Shaping a minibinder against a bacterial STAS domain

The surface this binder covers is mostly helical, with a hydrophobic patch of leucine, phenylalanine, alanine and glycine next to a group of charged and polar side chains. It belongs to a STAS domain-containing protein from Bacillaceae, and the binder is a helical miniprotein of 77 residues. All structures and outcomes here are computed predictions, with no experiment behind them.

Target sequence: MKDYSEKINYAQYAIDELSVPVVRMTDEIGILPLVGDLDTKRAQHLMESALEKGSQYKLKWLILDLSAVPIIDTMVADQLFKVIAGLQLLGIEVFISGIRPEIAQTMVSLGIKTEEIRSFSSLHQAVQYTNLFTRSLI

Starting binder sequence: SRLARLKRLFYEVFGGDFEDFDEEDLEEFLEEMEEELGDIIFKALRAALKNAEDDEEKVRIAKNFVRNLKKWLARRQ

Predicted structure:
């Protein structure tokens, strides 16, 4: 009786897929809420989904919300940097919200220049910032 | 190689002529960035072109991609 382990692995992939959706705030602003532990496989699925949905929705801005991610290792941090770079190549401006001190330390240890990526302490602040962009002319 | 695949994709879109960028500049950028970005350049362009409705949109997407690549590289200096 070994079917249990295989079903658990399949369920984990399905849960991970459902747990990382790009949510449209407006036609041009998306949010990618990350919850729980990020490993290399989930970060890779996140990269593919973010690029696909960002392009499909024709987003101009994407908020990557890390407020529910307690820590990441250097391999996952590198994958997140690559996701951000890929989105920027598509012309999508990426904002980060909810960076915890542990995550910030990991990014610094990798030499990632956080001043090149606008970040906010909360999702609420990131959303407020994007509203300023969408209301540039009155 | 990833560089060769990316160049082939650009040639398929532009028909072998690149009006808005120098091929030597693109190759130089990609060589510098390949170690850092890996496959992401290829994946990003494929995703964008997959959602294009016609050849005219594909050309616009490819031109915008090159412009963004130049901006990305310039910020790292």

At the start, the binder's second helix rests against target Phe81 and Ala85. Its third runs from target Met47 and Gly86 to Glu52 and Ser55, and its fourth gathers around target Leu89. Each variant is made from the best design so far and compared with it.

What happens with Ala47→Ile, at a third-helix position whose backbone hydrogen-bonds to target Ser55? The variant scores about level with the starting design, which stays in place. Ile47 lies against target Leu51 and Glu52, but binder Ile40 loses its packing with target Met47 and Gly86, so the gain and loss may cancel.

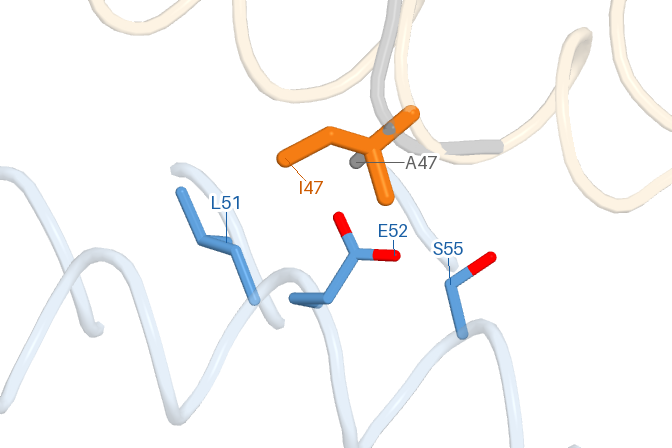
Binder Ala47→Ile beside target Leu51, Glu52 and Ser55, with the old side chain in gray, the new one in orange and target residues in blue. Throughout, dashed lines are the polar contacts of just the one model drawn; a bond that most other predictions lack is treated as absent in the text.

How does Asn68→Phe fare, replacing a fourth-helix residue that touches target Leu89 and hydrogen-bonds to its backbone? It is predicted to destabilize the complex greatly and is dropped. The binder can no longer be placed reliably. Phenylalanine cannot make that side-chain hydrogen bond, which is a likely cause.

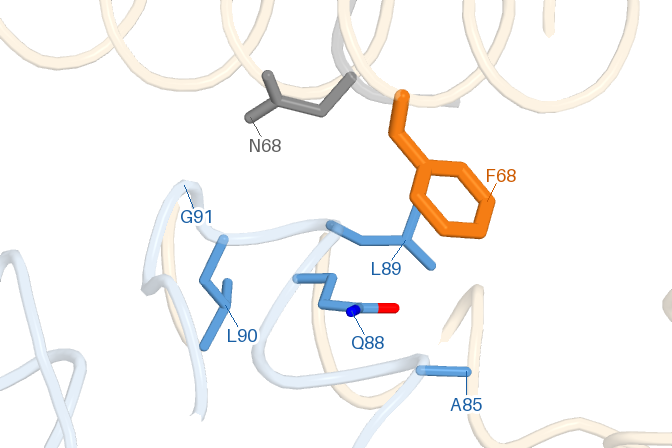
Binder Asn68→Phe near target Gln88, Leu89 and Leu90.

Binder Lys43 forms a salt bridge with target Glu48, and binder Ala44 sits against target Gly86 and Leu90. What do Lys43→Gln and Ala44→Leu do together? The variant scores below the starting design and is set aside. Its binding geometry is uncertain. Glutamine gives up the charge and leucine may crowd a close approach between helices, but the two effects cannot be separated.

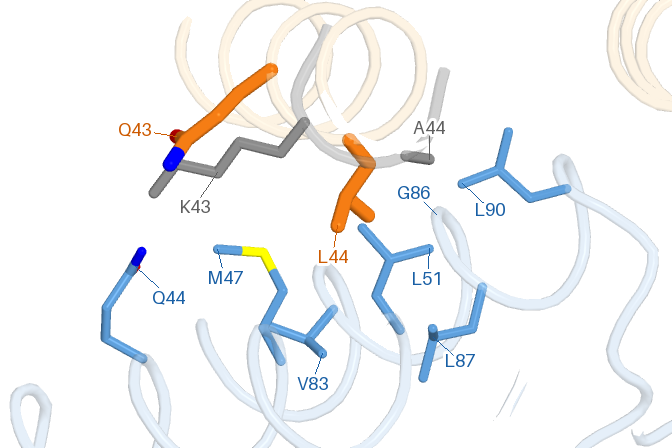
Binder Ala44→Leu and Lys43→Gln, with target residues including Met47, Leu51, Gly86 and Leu90.

What about Asn68→Val, Leu69→Pro and Trp72→Val? Binder Asn68 and Leu69 both meet target Leu89, while Trp72 covers target Phe81, Ala85 and Gln88, hydrogen-bonding to the last. The combination is expected to reduce affinity sharply and is discarded. No dependable pose emerges. The valines cannot supply the side-chain hydrogen bonds, and proline tends to break helices, so any of the three could contribute.

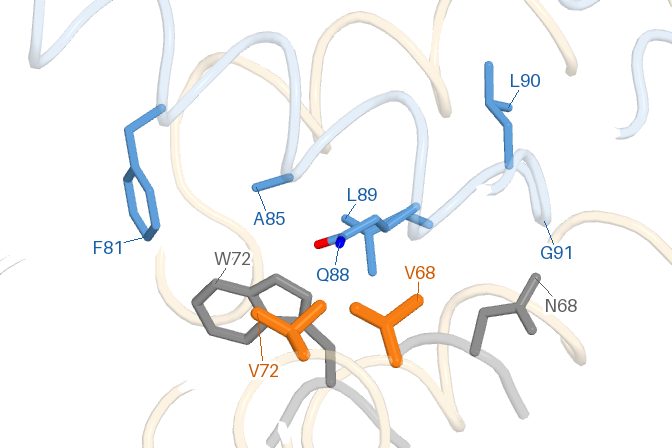
Binder Trp72→Val and Asn68→Val laid onto the earlier design's pose, near target Phe81, Ala85, Gln88 and Leu89.

Binder Ile40 contacts target Met47, Leu51 and Gly86, while its neighbor Ile41 only grazes target Leu89. What follows from Ile40→Thr and Ile41→Ala? The pair is predicted to stabilize the complex, and this becomes the best design so far. Both new residues touch the target only lightly, but binder Asn51 gains a hydrogen bond to target Glu52, and binder Arg76 reaches target Phe81. Less bulk may let the whole binder settle differently, though neither mutation can be credited alone.

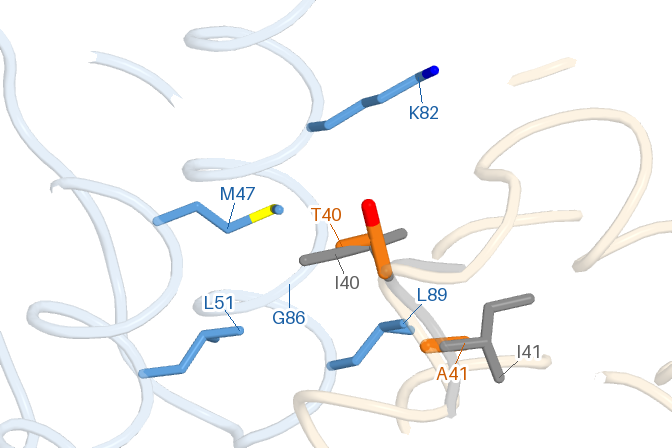
Binder Ile40→Thr and Ile41→Ala among target Met47, Leu51, Lys82, Gly86 and Leu89.

How do Leu37→Ala, Ala41→Tyr and Lys43→His compare? The old residues, in order, lean on target Ala85, brush target Leu89 and pair with target Glu48. The variant scores far below the best design so far and is not kept. Its contacts cannot be assigned with confidence. Lost hydrophobic contact, crowding by tyrosine and a weakened charge pair are all plausible causes.

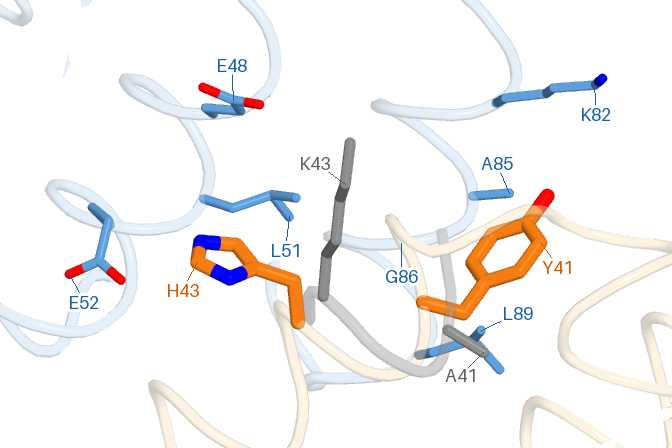
Binder Ala41→Tyr and Lys43→His, with target residues including Glu48, Ala85 and Leu89.

What if Leu37→Met, Lys43→Arg and Leu69→Pro replace the binder residues meeting target Ala85, Glu48 and Leu89, respectively? This is predicted to destabilize the complex severely, and the mutations are dropped. There is no trustworthy pose to inspect. The first two changes are conservative, so proline in the fourth helix is the natural suspect, although the variant does not isolate it.

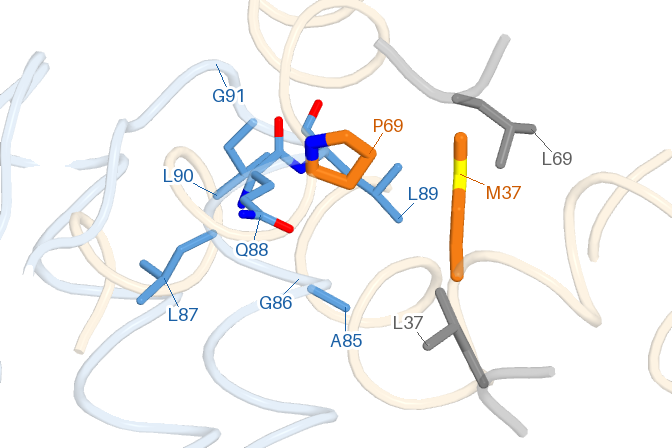
Binder Leu37→Met and Leu69→Pro laid onto the earlier design's pose, beside the target stretch from Ala85 to Gly91.

And what does Leu69→Lys do on its own, where the binder's leucine rests against target Leu89? It is expected to reduce affinity greatly and is rejected. Lys69 makes only slight contact with that leucine, binder Trp72 loses its packing there, and the bond from binder Asn51 to target Glu52 disappears. A charge probably sits poorly in this hydrophobic cluster.

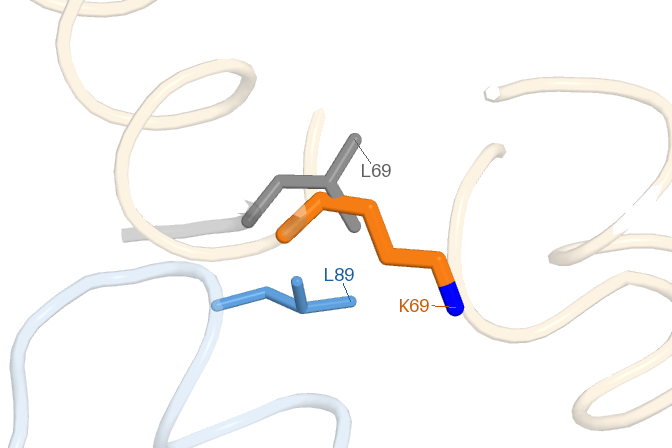
Binder Leu69→Lys next to target Leu89.

On the polar side of the site, binder Asn51 hydrogen-bonds to target Glu52 and Ser55 and touches Gln56. What comes of Asn51→His? The variant scores above the best design so far and takes its place. His51 keeps the bond to target Glu52, lies against all three residues and adds a backbone hydrogen bond with target Lys58. The bonds from binder positions 47 and 51 to target Ser55 are lost, but the ring seems to compensate by covering more surface while remaining polar.

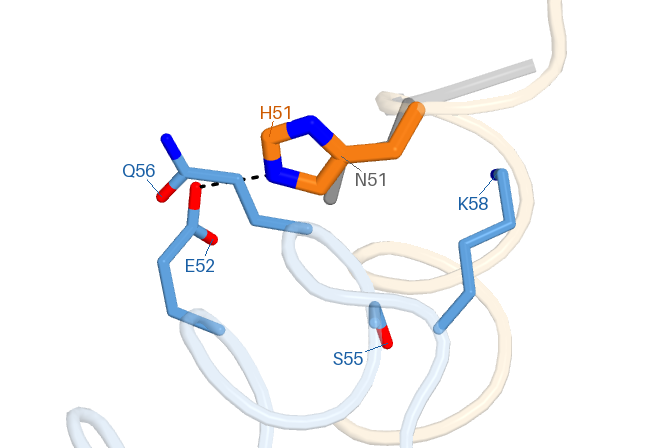
Binder Asn51→His with target Glu52, Ser55, Gln56 and Lys58.

What is the effect of Leu45→Phe, at a third-helix residue in faint contact with target Leu90? Predicted affinity is essentially unchanged, and leucine stays. Phe45 has no consistent target contact, which suggests a minor role at the interface. A backbone hydrogen bond between binder Ala48 and target Ser55 goes missing at no evident cost.

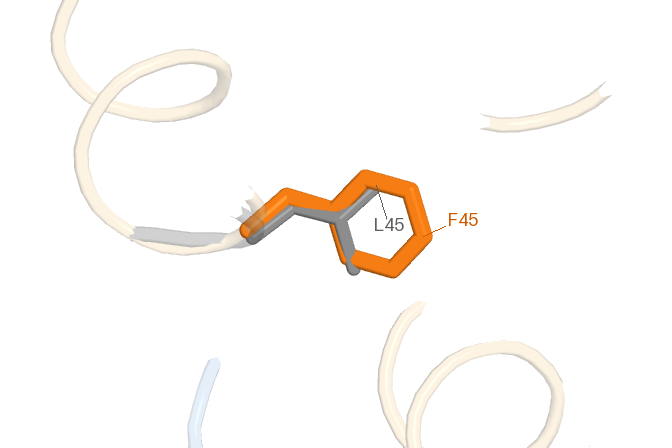
Binder Leu45→Phe, with no target residue close enough to be drawn.

By now binder Arg76 rests on target Phe81 and forms a salt bridge with Glu116, while binder Leu37 and Leu69 still meet target Ala85 and Leu89. How do Leu37→Ile, Leu69→Val and Arg76→Ala fare? They are predicted to destabilize the complex and are left behind. Ile37 shifts to target Lys82, joined by binder Glu36, while Val69 hardly reaches the target and Ala76 makes no lasting contact. Binder Trp72 also loses its hold on target Gln88, so the cost may come from a wider shift at this end of the interface.

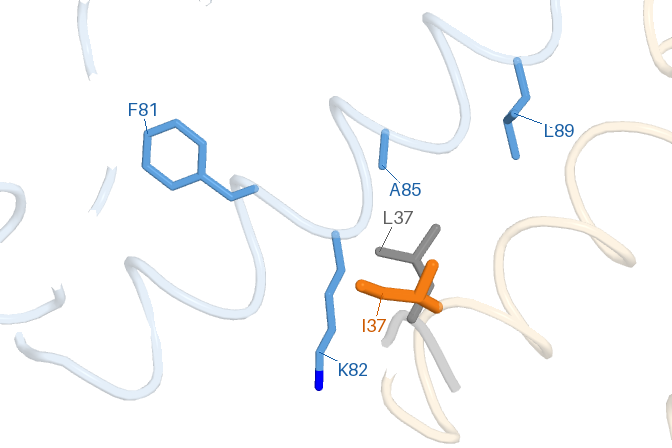
Binder Leu37→Ile among target Phe81, Lys82, Ala85 and Leu89.

What about Ala41→Gln with Arg76→Asn, changing a light contact with target Leu89 along with the links to target Phe81 and Glu116? The variant scores far below the best design so far and is discarded. Gln41 presses against target Leu89, and Asn76 finds no steady partner. Binder Leu37 loses target Ala85, and binder Trp72 loses target Gln88. Extra bulk at position 41 may prop the surfaces apart, though the loss of arginine could share the blame.

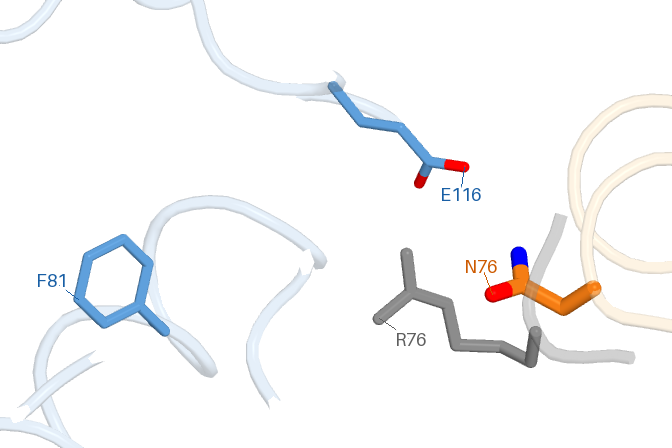
Binder Arg76→Asn near target Phe81 and Glu116.

How does Leu69→Val behave alone, at the binder's contact with target Leu89? It leaves predicted stability about the same and is not adopted. Val69 only skims that leucine, but binder Met33 now packs against it, perhaps compensating. Binder His51 loses its bond with target Lys58, and binder Arg76 its packing with target Phe81. Valine alone therefore seems unlikely to explain the earlier decline with Ile37 and Ala76.

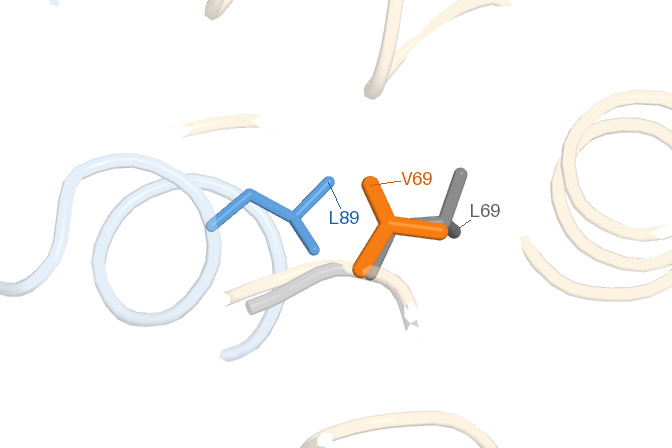
Binder Leu69→Val beside target Leu89.

Binder Glu36 brushes target Lys82, binder Arg75 brushes target Gln88 and Glu116, and binder Arg76 engages target Phe81 and Glu116. What happens with Glu36→Gln, Arg75→Lys and Arg76→Leu? The variant scores on a par with the best design so far, which is retained. Gln36 and Lys75 remain marginal contacts, and Leu76 has no stable one. The salt bridge to target Glu116 thus looks dispensable, pointing toward Gln41 as the likelier problem in the earlier pair.

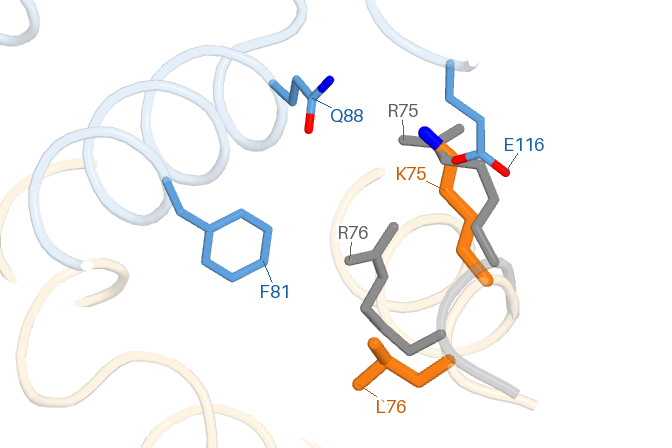
Binder Arg75→Lys and Arg76→Leu with target Phe81, Gln88 and Glu116.

What does Asn68→Asp do, swapping the amide that bonds to the backbone of target Leu89 for an acid of similar size? It is expected to reduce affinity steeply, so asparagine stays. Asp68 scarcely contacts the target, and binder Leu37, Ala48 and Trp72 lose contacts with target Ala85, Ser55 and Gln88, respectively. Charged aspartate cannot donate a hydrogen bond to a backbone carbonyl. Neither can the phenylalanine or valine side chain, so a missing donor fits every replacement tried here.

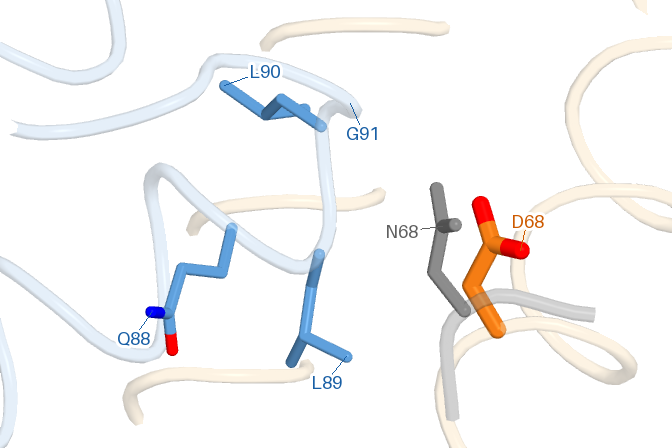
Binder Asn68→Asp beside target Gln88, Leu89, Leu90 and Gly91.

How do Glu36→Val, Lys50→Arg and Leu69→Met work out? The old residues, in order, graze target Lys82, form a salt bridge with target Glu52 and lie against target Leu89. Together the mutations are expected to enhance affinity, and all three are carried forward. Arg50 keeps the salt bridge, while Val36 and Met69 touch the target only lightly. Binder Met33 and Phe65 gain packing with target Leu89 and Leu90, respectively, as binder Arg76 eases off target Phe81. A better fit around the two leucines may be responsible, but no single mutation can claim it.

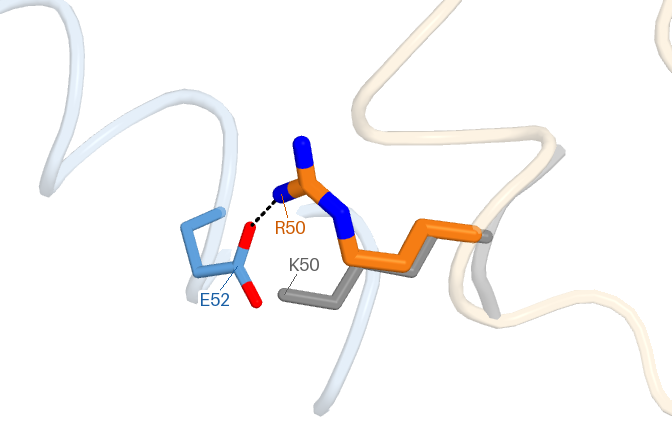
Binder Lys50→Arg with target Glu52.

Binder Thr40 sits in light contact with target Met47, Lys82 and Gly86. What comes of Thr40→Glu? It is predicted to destabilize the complex substantially and is rejected. Glu40 lies against target Lys82, and binder Met69 closes on target Leu89. However, binder Met33 loses that leucine, and binder Leu37 loses target Phe81 and Ala85. A longer, charged side chain here probably displaces the second helix from the hydrophobic patch.

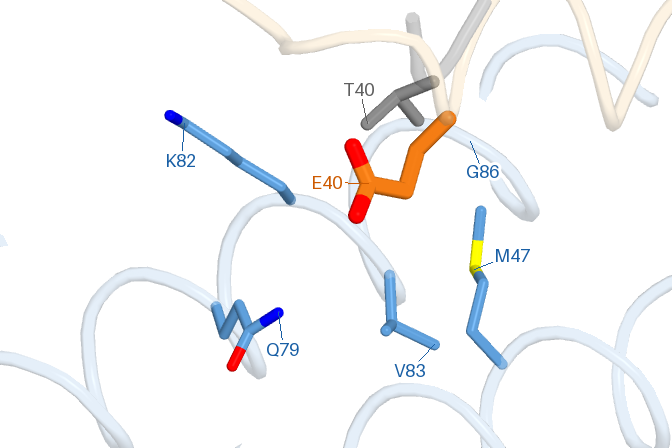
Binder Thr40→Glu, with target residues including Met47, Lys82 and Gly86.

What about Arg76→His, where the binder's arginine now only grazes target Phe81? The variant scores about the same, and arginine is kept. His76 does settle against the phenylalanine, again suggesting that contacts from this position count for little.

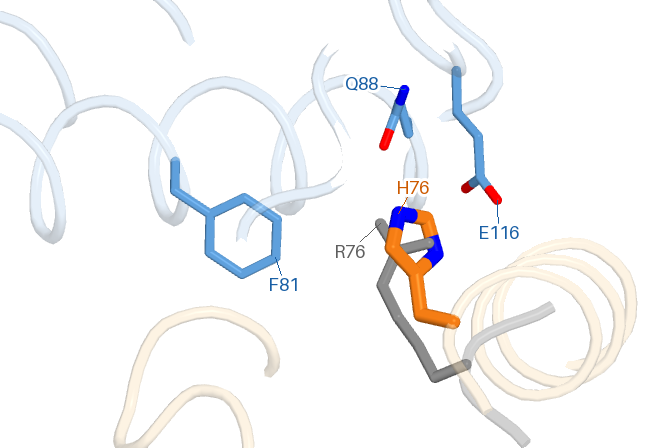
Binder Arg76→His near target Phe81, Gln88 and Glu116.

The best design overall carries Glu36→Val, Ile40→Thr, Ile41→Ala, Lys50→Arg, Asn51→His and Leu69→Met. It scores far above the starting design, and its interface is predicted with confidence.

Final binder sequence: SRLARLKRLFYEVFGGDFEDFDEEDLEEFLEEMEEVLGDTAFKALRAALRHAEDDEEKVRIAKNFVRNMKKWLARRQ

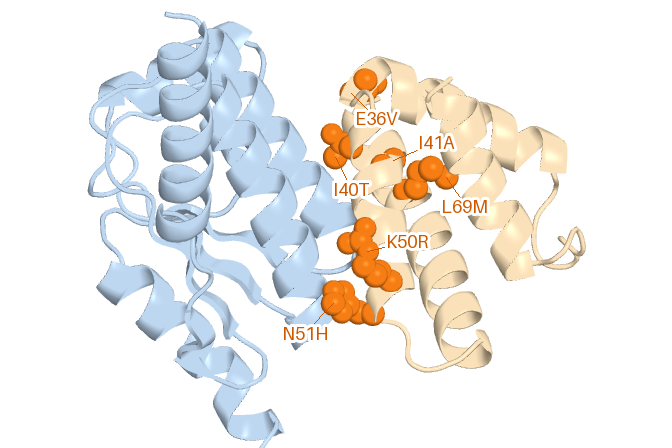
The whole final complex, with the target in pale blue, the binder in pale orange and the side chains that differ from the start as orange spheres.

For this target, the predictions favor a binder that surrounds target Leu89 and covers the hydrophobic patch beside it. Binder Met33 and Phe65 meet that leucine, Leu37 covers target Phe81 and Ala85, and binder Trp72 spans all three while hydrogen-bonding to target Gln88. The clearest single preference is for binder Asn68, apparently as a hydrogen-bond donor to the target backbone. Position 69 accepts leucine, valine or methionine.

Along the third helix, the predictions favor small side chains at binder positions 40, 41 and 44, although most of that evidence comes from combined mutations. On the polar side they favor histidine at 51, and the best design keeps positive residues at 43 and 50 opposite target Glu48 and Glu52, with binder Glu57 opposite target Lys58. Positions 36, 45, 47, 75 and 76 tolerate some change. The things to avoid are losing the amide at 68, placing glutamate at 40 or lysine at 69, and probably adding bulk at 41 or proline within the fourth helix.